# Mutating an antibody Fv against an HMG box protein

The target was an HMG box domain-containing protein from Chromadorea.

Target sequence: MSKESKSKIVSKTITKRTTNKKKKDPNAPKKALSAYFLWLNDNRSSIKQPGMGVAEVAKAAGTIWRGMGAEDKAKWEKMAEDDKKRYATELENYKKSKGEEEDNGDDN

Starting Fv, numbered sequentially along each chain: VH: EVQLVESGGGLVQPGGSLRLSCAASGFTSSSPLMHWVRQAPGKGLEWLGEINTDNGDTDYADSVKGRFTISADTSKNTAYLQMNSLRAEDTAVYYCARLILIGLLIGLGYWGQGTLVTVSS VL: DIQMTQSPSSLSASVGDRVTITCRASQDVIFALAWYQQKPGKAPKLLIYSASNLHSGVPSRFSGSGSGTDFTLTISSLQPEDFATYYCQQDLSTPYTFGQGTKVEIK

Predicted structure:
Amino acid sequence: MSKESKSKIVSKTITKRTTNKKKKDPNAPKKALSAYFLWLNDNRSSIKQPGMGVAEVAKAAGTIWRGMGAEDKAKWEKMAEDDKKRYATELENYKKSKGEEEDNGDDN
Amino acid sequence: EVQLVESGGGLVQPGGSLRLSCAASGFTSSSPLMHWVRQAPGKGLEWLGEINTDNGDTDYADSVKGRFTISADTSKNTAYLQMNSLRAEDTAVYYCARLILIGLLIGLGYWGQGTLVTVSS
Amino acid sequence: DIQMTQSPSSLSASVGDRVTITCRASQDVIFALAWYQQKPGKAPKLLIYSASNLHSGVPSRFSGSGSGTDFTLTISSLQPEDFATYYCQQDLSTPYTFGQGTKVEIK
């Protein structure tokens, strides 16, 4: 069950992965965005009030999103579905390209 | 007309079970979040839990977690509160309430009239 | 859990008085604060949502203010129908806790 506190965990994880990357591959595809994040990106400025930091905006956004019905979410769910298809295609192409370039060294 | 109607309250012995219903009618556009709130005699309001009727997700207050279960039947526009292992301190009027969403702002705008549950030997 | 503390627990006032009720949250709830009125034997009625927004049909003598942890409900000129118990509730995160209530009685 997603609770509003988990939005901070997702943000932290993304930052940590970027900071602690064990390989730099700018050709790796960007991961698919969820309907929630697509909506949040479009609505962040409307949710933000004076004095709110990133954490407060995320908490308020999560509460609003949880209260939205399926009809209100439909546009964003479709965009998320399309983005999953984009990612799947890009990931398959990336794996094929990576496999063609990789050395056949010993596997441990 | 927008209405929420609770039913199923009554007298039950400690350790017993009871299922409350909350029938919704007249809603044209609203949040899928249905809430249960109780009020013991002479006391304040206590939020018990919620259900998202679009996906079935629930959340509960610690005071009832593990004993109470919220469910919904969207074909009947009805939410349920299954109460098990009832105790004297569960004696209360039980309300259902529905969230309203006005732009990006929320509040519990719709309330039923309540149903009384008495837990007594 | 976020605890909500109302002050005072009760008050006596006369018709025409200005009444102020406060609500303090144990954690920052931003503007996710609602106010309810409840009369004996009746369900609560939403007055104010998101700290300061008057719900439809609520008289303009009611107003809400505050953000973060400190919130106020004001009745500018108390009317006979305003003698009731008032509750605040945070609706930022579950459990959506209520304050203990403030009973407004006729003096």

All structures and outcomes here were computed, not measured.

## Mutant 1

Changing heavy leucine 105 to glycine and isoleucine 106 to leucine gave tighter predicted binding. The starting Fv could not be placed reliably on the target, but now heavy Leu106 rested against target Thr63, while heavy Gly105 made no lasting contact. Either mutation could have been responsible, and this mutant became the parent.

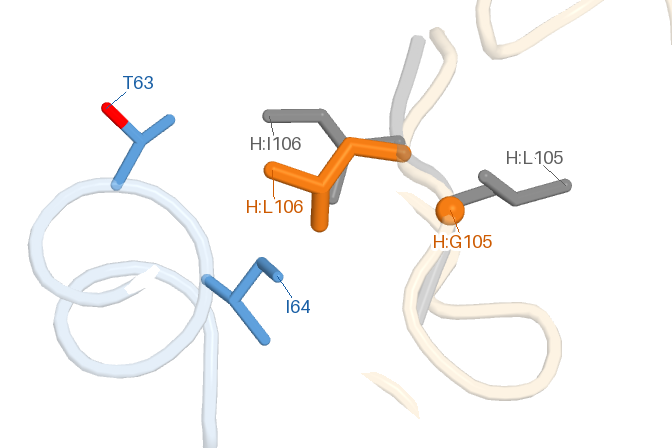
Heavy leucine 105 to glycine and isoleucine 106 to leucine, with old side chains gray, new ones orange, and target Thr63 and Ile64 blue. In every panel, a dashed line is a polar contact in that particular model; the text goes by what most predictions agree on, which may be fewer bonds.

## Mutant 2

Heavy proline 32 to methionine was combined with light phenylalanine 31 to tyrosine, aspartate 91 to histidine and leucine 92 to threonine. Predicted binding was far weaker, and the parent was kept. Heavy Pro32 had lain against target Met68 and Gly69, and light Phe31 against target Gln49, Met52 and Ala60. Light Leu92 had met target Lys59 and formed a backbone hydrogen bond to Thr63. The mutant gave no dependable complex to compare.

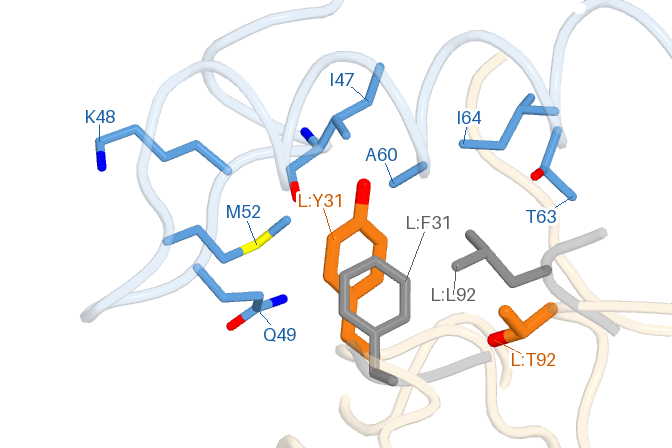
Light phenylalanine 31 to tyrosine and leucine 92 to threonine, with target Gln49, Met52, Ala60 and Thr63.

## Mutant 3

With heavy serine 29 to histidine, serine 31 to leucine and leucine 104 to tryptophan, the Fv was predicted to bind much more weakly and was discarded. Heavy Ser31 had hydrogen-bonded to the backbone of target Gly67, which a leucine side chain cannot do. Heavy Leu104 had fitted against target Ser46, Ile47 and Ile64. Tryptophan may have been too large there, but the mutant's placement was too uncertain to tell.

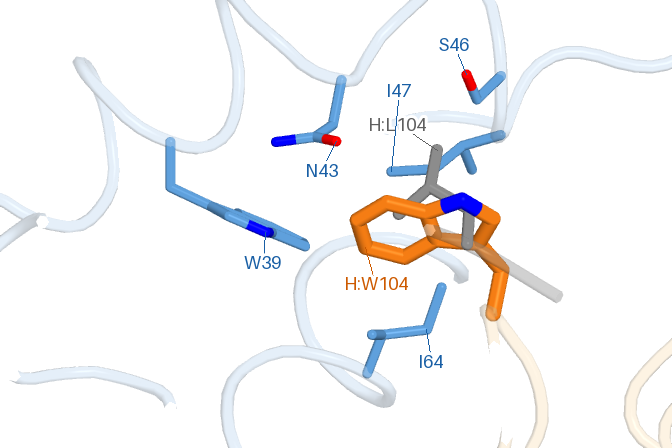
Heavy leucine 104 to tryptophan, with target Trp39, Asn43, Ser46, Ile47 and Ile64.

## Mutant 4

Heavy serine 29 to valine, serine 31 to asparagine and aspartate 54 to valine greatly weakened predicted binding and were dropped. In the parent, heavy Ser31 and Asp54 hydrogen-bonded to the target backbone at Gly67 and Ala70, respectively. Disturbing both anchors may explain why no clear binding mode emerged.

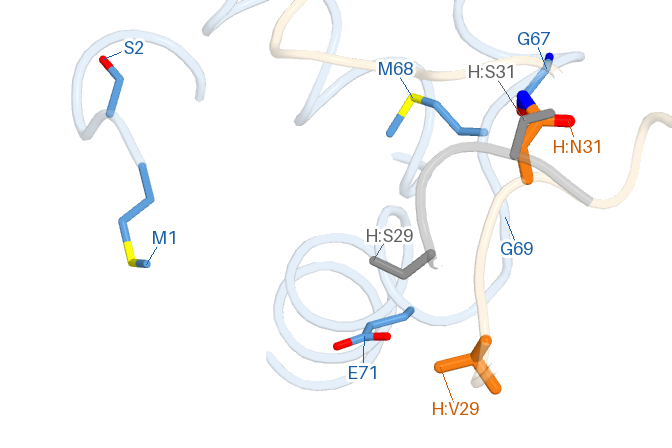
Heavy serine 29 to valine and serine 31 to asparagine, with target Gly67, Met68, Gly69 and Glu71.

## Mutant 5

The mutant carrying light alanine 32 to phenylalanine, asparagine 53 to threonine and aspartate 91 to asparagine was predicted to bind far more tightly and became the parent. Light Ala32 had made no stable contact, whereas Phe32 covered target Ala60, Thr63 and Ile64, about one turn of helix. Light residue 53 remained uninvolved, and 91 still only grazed target Thr63. Burying this largely nonpolar patch plausibly outweighed packing lost elsewhere at target Met52, Thr63 and Gly67, though the ring was never tested alone.

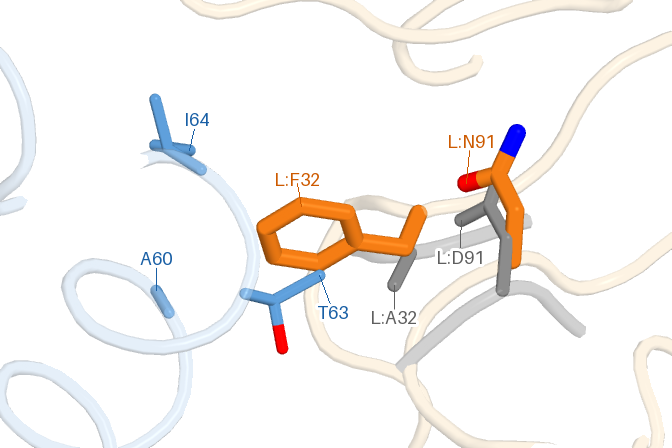
Light alanine 32 to phenylalanine and aspartate 91 to asparagine, with target Ala60, Thr63 and Ile64.

## Mutant 6

Heavy leucine 104 to isoleucine and leucine 106 to tyrosine left predicted binding about the same, so the parent stayed. Heavy Ile104 held target Ile47 and Ile64 but gave up Ser46. Heavy Tyr106 lay against target Thr63 and Gly67 and hydrogen-bonded to the Thr63 backbone, while heavy Leu33 and Leu101 also gained packing. The contacts did not explain why these additions brought no benefit.

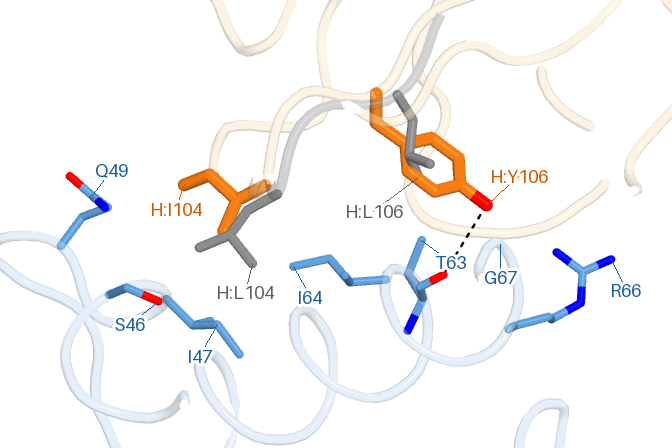
Heavy leucine 104 to isoleucine and leucine 106 to tyrosine, with target Ser46, Ile47, Thr63, Ile64 and Gly67.

## Mutant 7

Heavy leucine 101 to phenylalanine, with light leucine 92 to arginine and tyrosine 96 to serine, made predicted binding far weaker; none was kept. Heavy Phe101 reached beyond target Met68 to Ile64 and Asp72. However, light Arg92 put a positive charge beside target Lys59, where leucine had packed, so repulsion may have contributed. Light Ser96 also lacked tyrosine's hydrogen bond to target Arg66, and light Ile30 lost its packing against target Glu56.

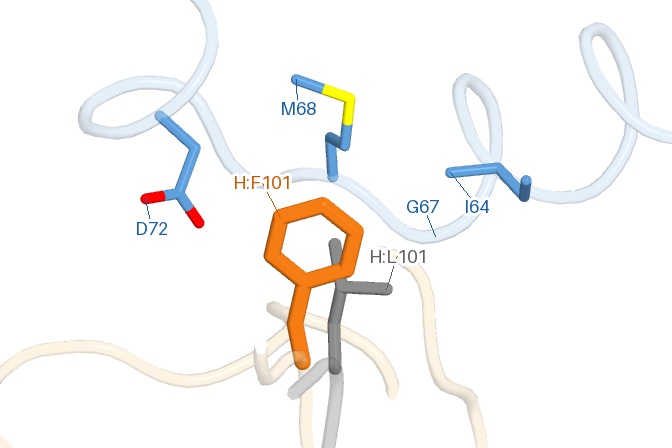
Heavy leucine 101 to phenylalanine, with target Ile64, Gly67, Met68 and Asp72.

## Mutant 8

Heavy leucine 33 to phenylalanine, isoleucine 100 to leucine and leucine 104 to phenylalanine were combined with light tyrosine 96 to leucine. This Fv was predicted to bind more tightly and became the parent. Heavy Phe33 pressed against target Arg66 and Gly67, which leucine had only brushed. Heavy Phe104 added target Asn43 to Ser46, Ile47 and Ile64, and light Phe31 gained packing against target Met52 and Ala60. Heavy Leu100 and light Leu96 had no persistent partners. The broader packing apparently more than repaid the lost hydrogen bond from light Tyr96 to target Arg66.

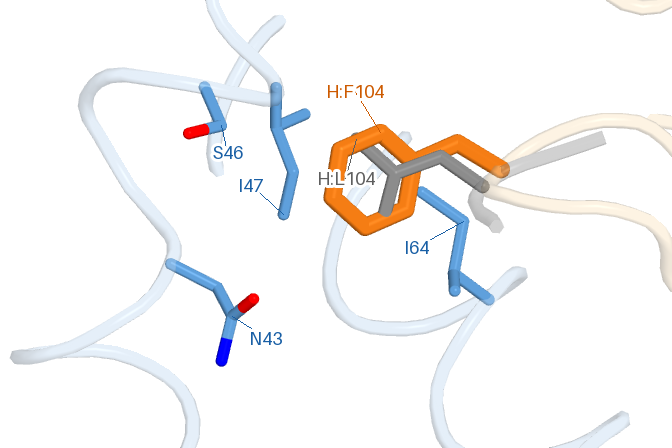
Heavy leucine 104 to phenylalanine, with target Asn43, Ser46, Ile47 and Ile64.

## Mutant 9

After heavy serine 29 to arginine and light isoleucine 30 to valine, predicted binding was essentially unchanged, and the parent was retained. Neither side chain at heavy 29 engaged the target consistently. The shorter light Val30 kept target Met52, Glu56 and Lys59 but not Ala60, suggesting that this last contact was dispensable.

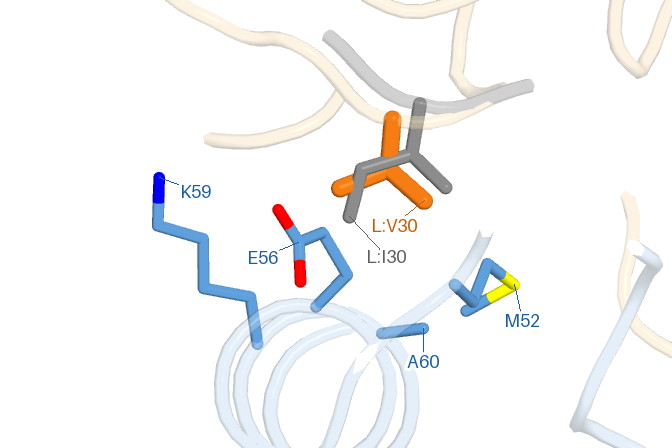
Light isoleucine 30 to valine, with target Met52, Glu56, Lys59 and Ala60.

## Mutant 10

Heavy phenylalanine 33 to leucine and phenylalanine 104 to glycine, together with light leucine 92 to phenylalanine and leucine 96 to serine, weakened predicted binding and were set aside. Heavy Leu33 merely skimmed target Arg66 and Gly67, and heavy Gly104 scarcely reached target Ile64. New packing of light Phe92 against target Lys59, and heavy Pro32 against target Met68, seemingly could not replace the two rings.

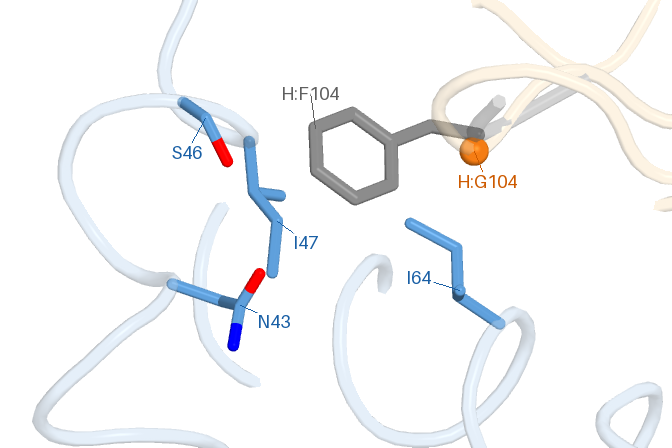
Heavy phenylalanine 104 to glycine, with target Asn43, Ser46, Ile47 and Ile64.

## Mutant 11

An Fv with heavy aspartate 54 to valine and phenylalanine 104 to aspartate was predicted to bind far more weakly and was not kept. Heavy Val54 lost both the packing and the backbone hydrogen bond at target Ala70. Heavy Asp104 retained only target Ile64, a nonpolar partner that probably offered a carboxylate little in exchange for shedding water.

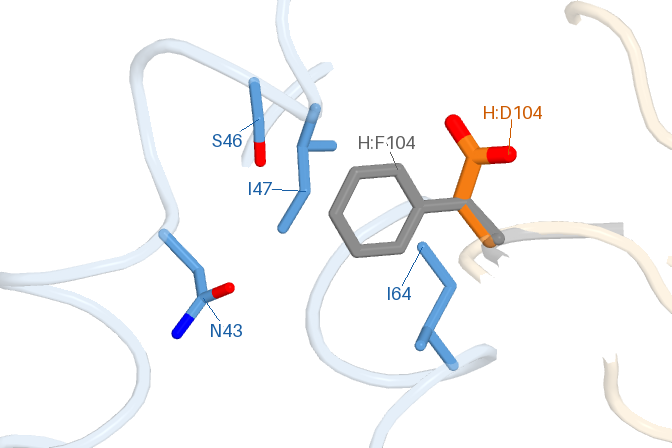
Heavy phenylalanine 104 to aspartate, with target Asn43, Ser46, Ile47 and Ile64.

## Mutant 12

Heavy phenylalanine 33 to leucine accompanied light phenylalanine 31 to aspartate and leucine 92 to phenylalanine. Binding was predicted to be weaker, and the parent stood. Light Asp31 hydrogen-bonded to target Gln49 but surrendered the ring's packing there and at Met52 and Ala60. Heavy Leu33 again hardly reached target Arg66 and Gly67. These losses likely exceeded the value of the new bond and of light Phe92 meeting target Lys59.

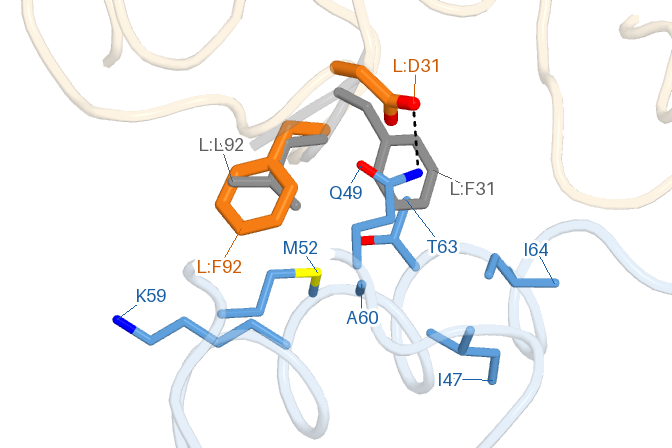
Light phenylalanine 31 to aspartate and leucine 92 to phenylalanine, with target Gln49, Met52, Lys59, Ala60 and Thr63.

## Mutant 13

Heavy leucine 101 to proline, plus light isoleucine 30 to alanine, asparagine 91 to arginine and threonine 94 to isoleucine, sharply weakened predicted binding; all were dropped. Heavy Leu101 had leaned on target Met68, and light Ile30 had spanned target Met52, Glu56, Lys59 and Ala60. Proline may have distorted CDR-H3, and alanine offered less surface, but without a trustworthy complex the cause remained open.

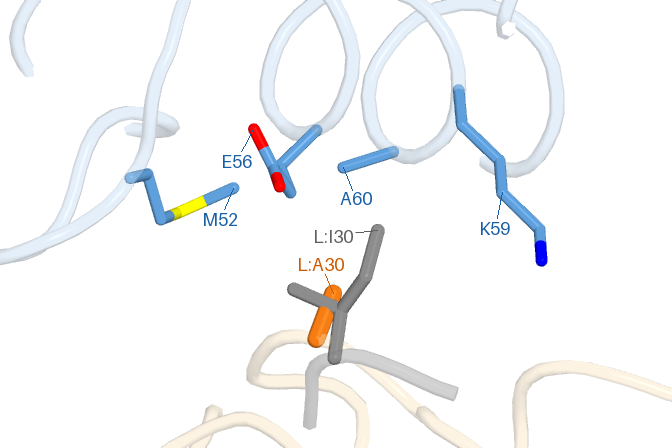
Light isoleucine 30 to alanine, with target Met52, Glu56, Lys59 and Ala60.

## Mutant 14

This mutant paired heavy phenylalanine 33 to isoleucine and leucine 101 to arginine with light phenylalanine 31 to glycine and asparagine 91 to glycine. It was predicted to bind much more weakly and was discarded. Heavy Arg101 kept target Met68 and added a salt bridge to Asp72. Yet heavy Ile33 only grazed target Arg66 and Gly67, and light Gly31 lost the ring's contacts. An ion pair, which competes with water, apparently could not offset the missing packing.

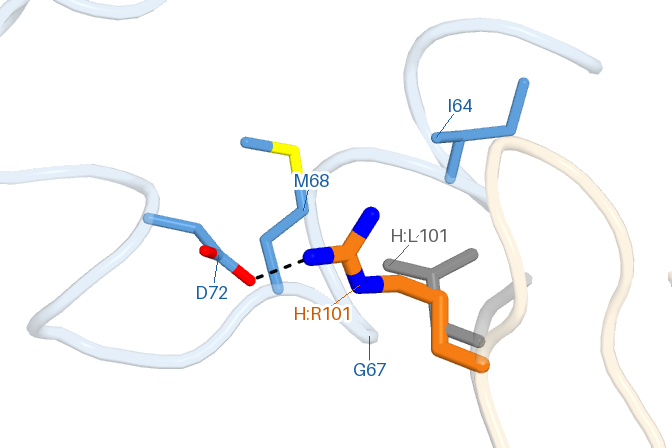
Heavy leucine 101 to arginine, with target Ile64, Gly67, Met68 and Asp72.

## Mutant 15

With heavy proline 32 to serine and glutamate 50 to leucine, and light isoleucine 30 to phenylalanine, predicted binding fell steeply, leaving the parent in place. Heavy Pro32 had rested on target Gly69, and heavy Glu50 had formed a salt bridge with target Arg66 that leucine could not supply. Light Phe30 may also have crowded its site, although the mutant could not be positioned with any certainty.

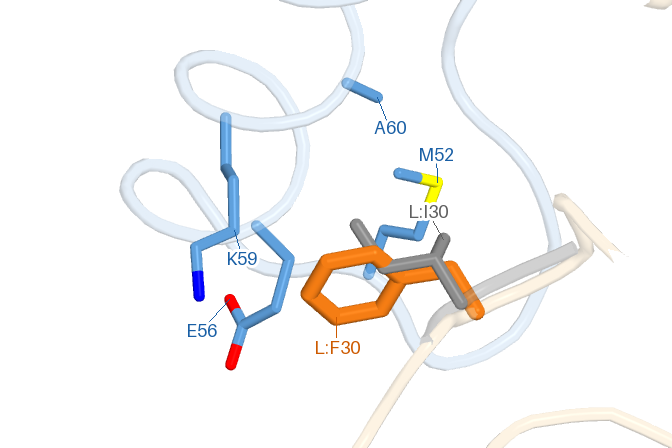
Light isoleucine 30 to phenylalanine, with target Met52, Glu56, Lys59 and Ala60.

## The final design and what the predictions favored

Mutant 8 was the best overall, with a confidently modelled interface and far tighter predicted binding than the start. It had accumulated heavy Phe33, Leu100, Phe104, Gly105 and Leu106, and light Phe32, Thr53, Asn91 and Leu96.

Final sequence: VH: EVQLVESGGGLVQPGGSLRLSCAASGFTSSSPFMHWVRQAPGKGLEWLGEINTDNGDTDYADSVKGRFTISADTSKNTAYLQMNSLRAEDTAVYYCARLLLIGFGLGLGYWGQGTLVTVSS VL: DIQMTQSPSSLSASVGDRVTITCRASQDVIFFLAWYQQKPGKAPKLLIYSASTLHSGVPSRFSGSGSGTDFTLTISSLQPEDFATYYCQQNLSTPLTFGQGTKVEIK

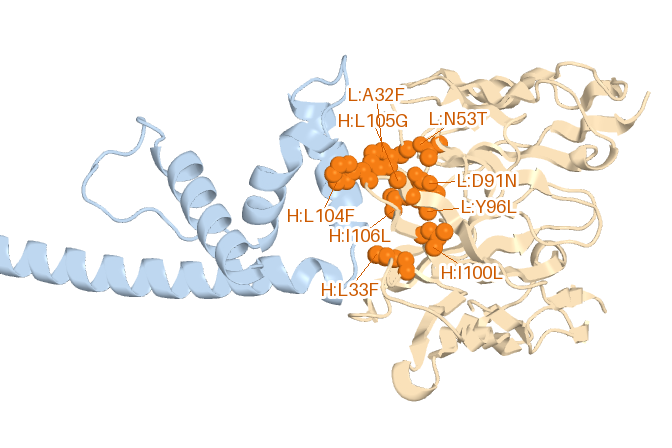
The final complex, with the target pale blue, the binder pale orange and side chains that differ from the start as orange spheres.

Because mutations came in groups, preferences at single positions remained inferences. The predictions chiefly favored phenylalanine rings against the target's helices and an adjoining loop: heavy 104 at target Asn43, Ser46, Ile47 and Ile64; heavy 33 at target Arg66 and Gly67; light 31 at target Gln49, Met52 and Ala60; and light 32 at target Ala60, Thr63 and Ile64.

Around these rings, they favored isoleucine or valine at light 30, leucine at light 92 and heavy 101, and proline at heavy 32. They also favored keeping the polar anchors: heavy Ser31 and Asp54 for the target backbone, and heavy Glu50 for target Arg66. They disfavored combinations that removed those anchors, shrank the rings or replaced them with charges, put tryptophan at heavy 104, or set a positive charge beside target Lys59.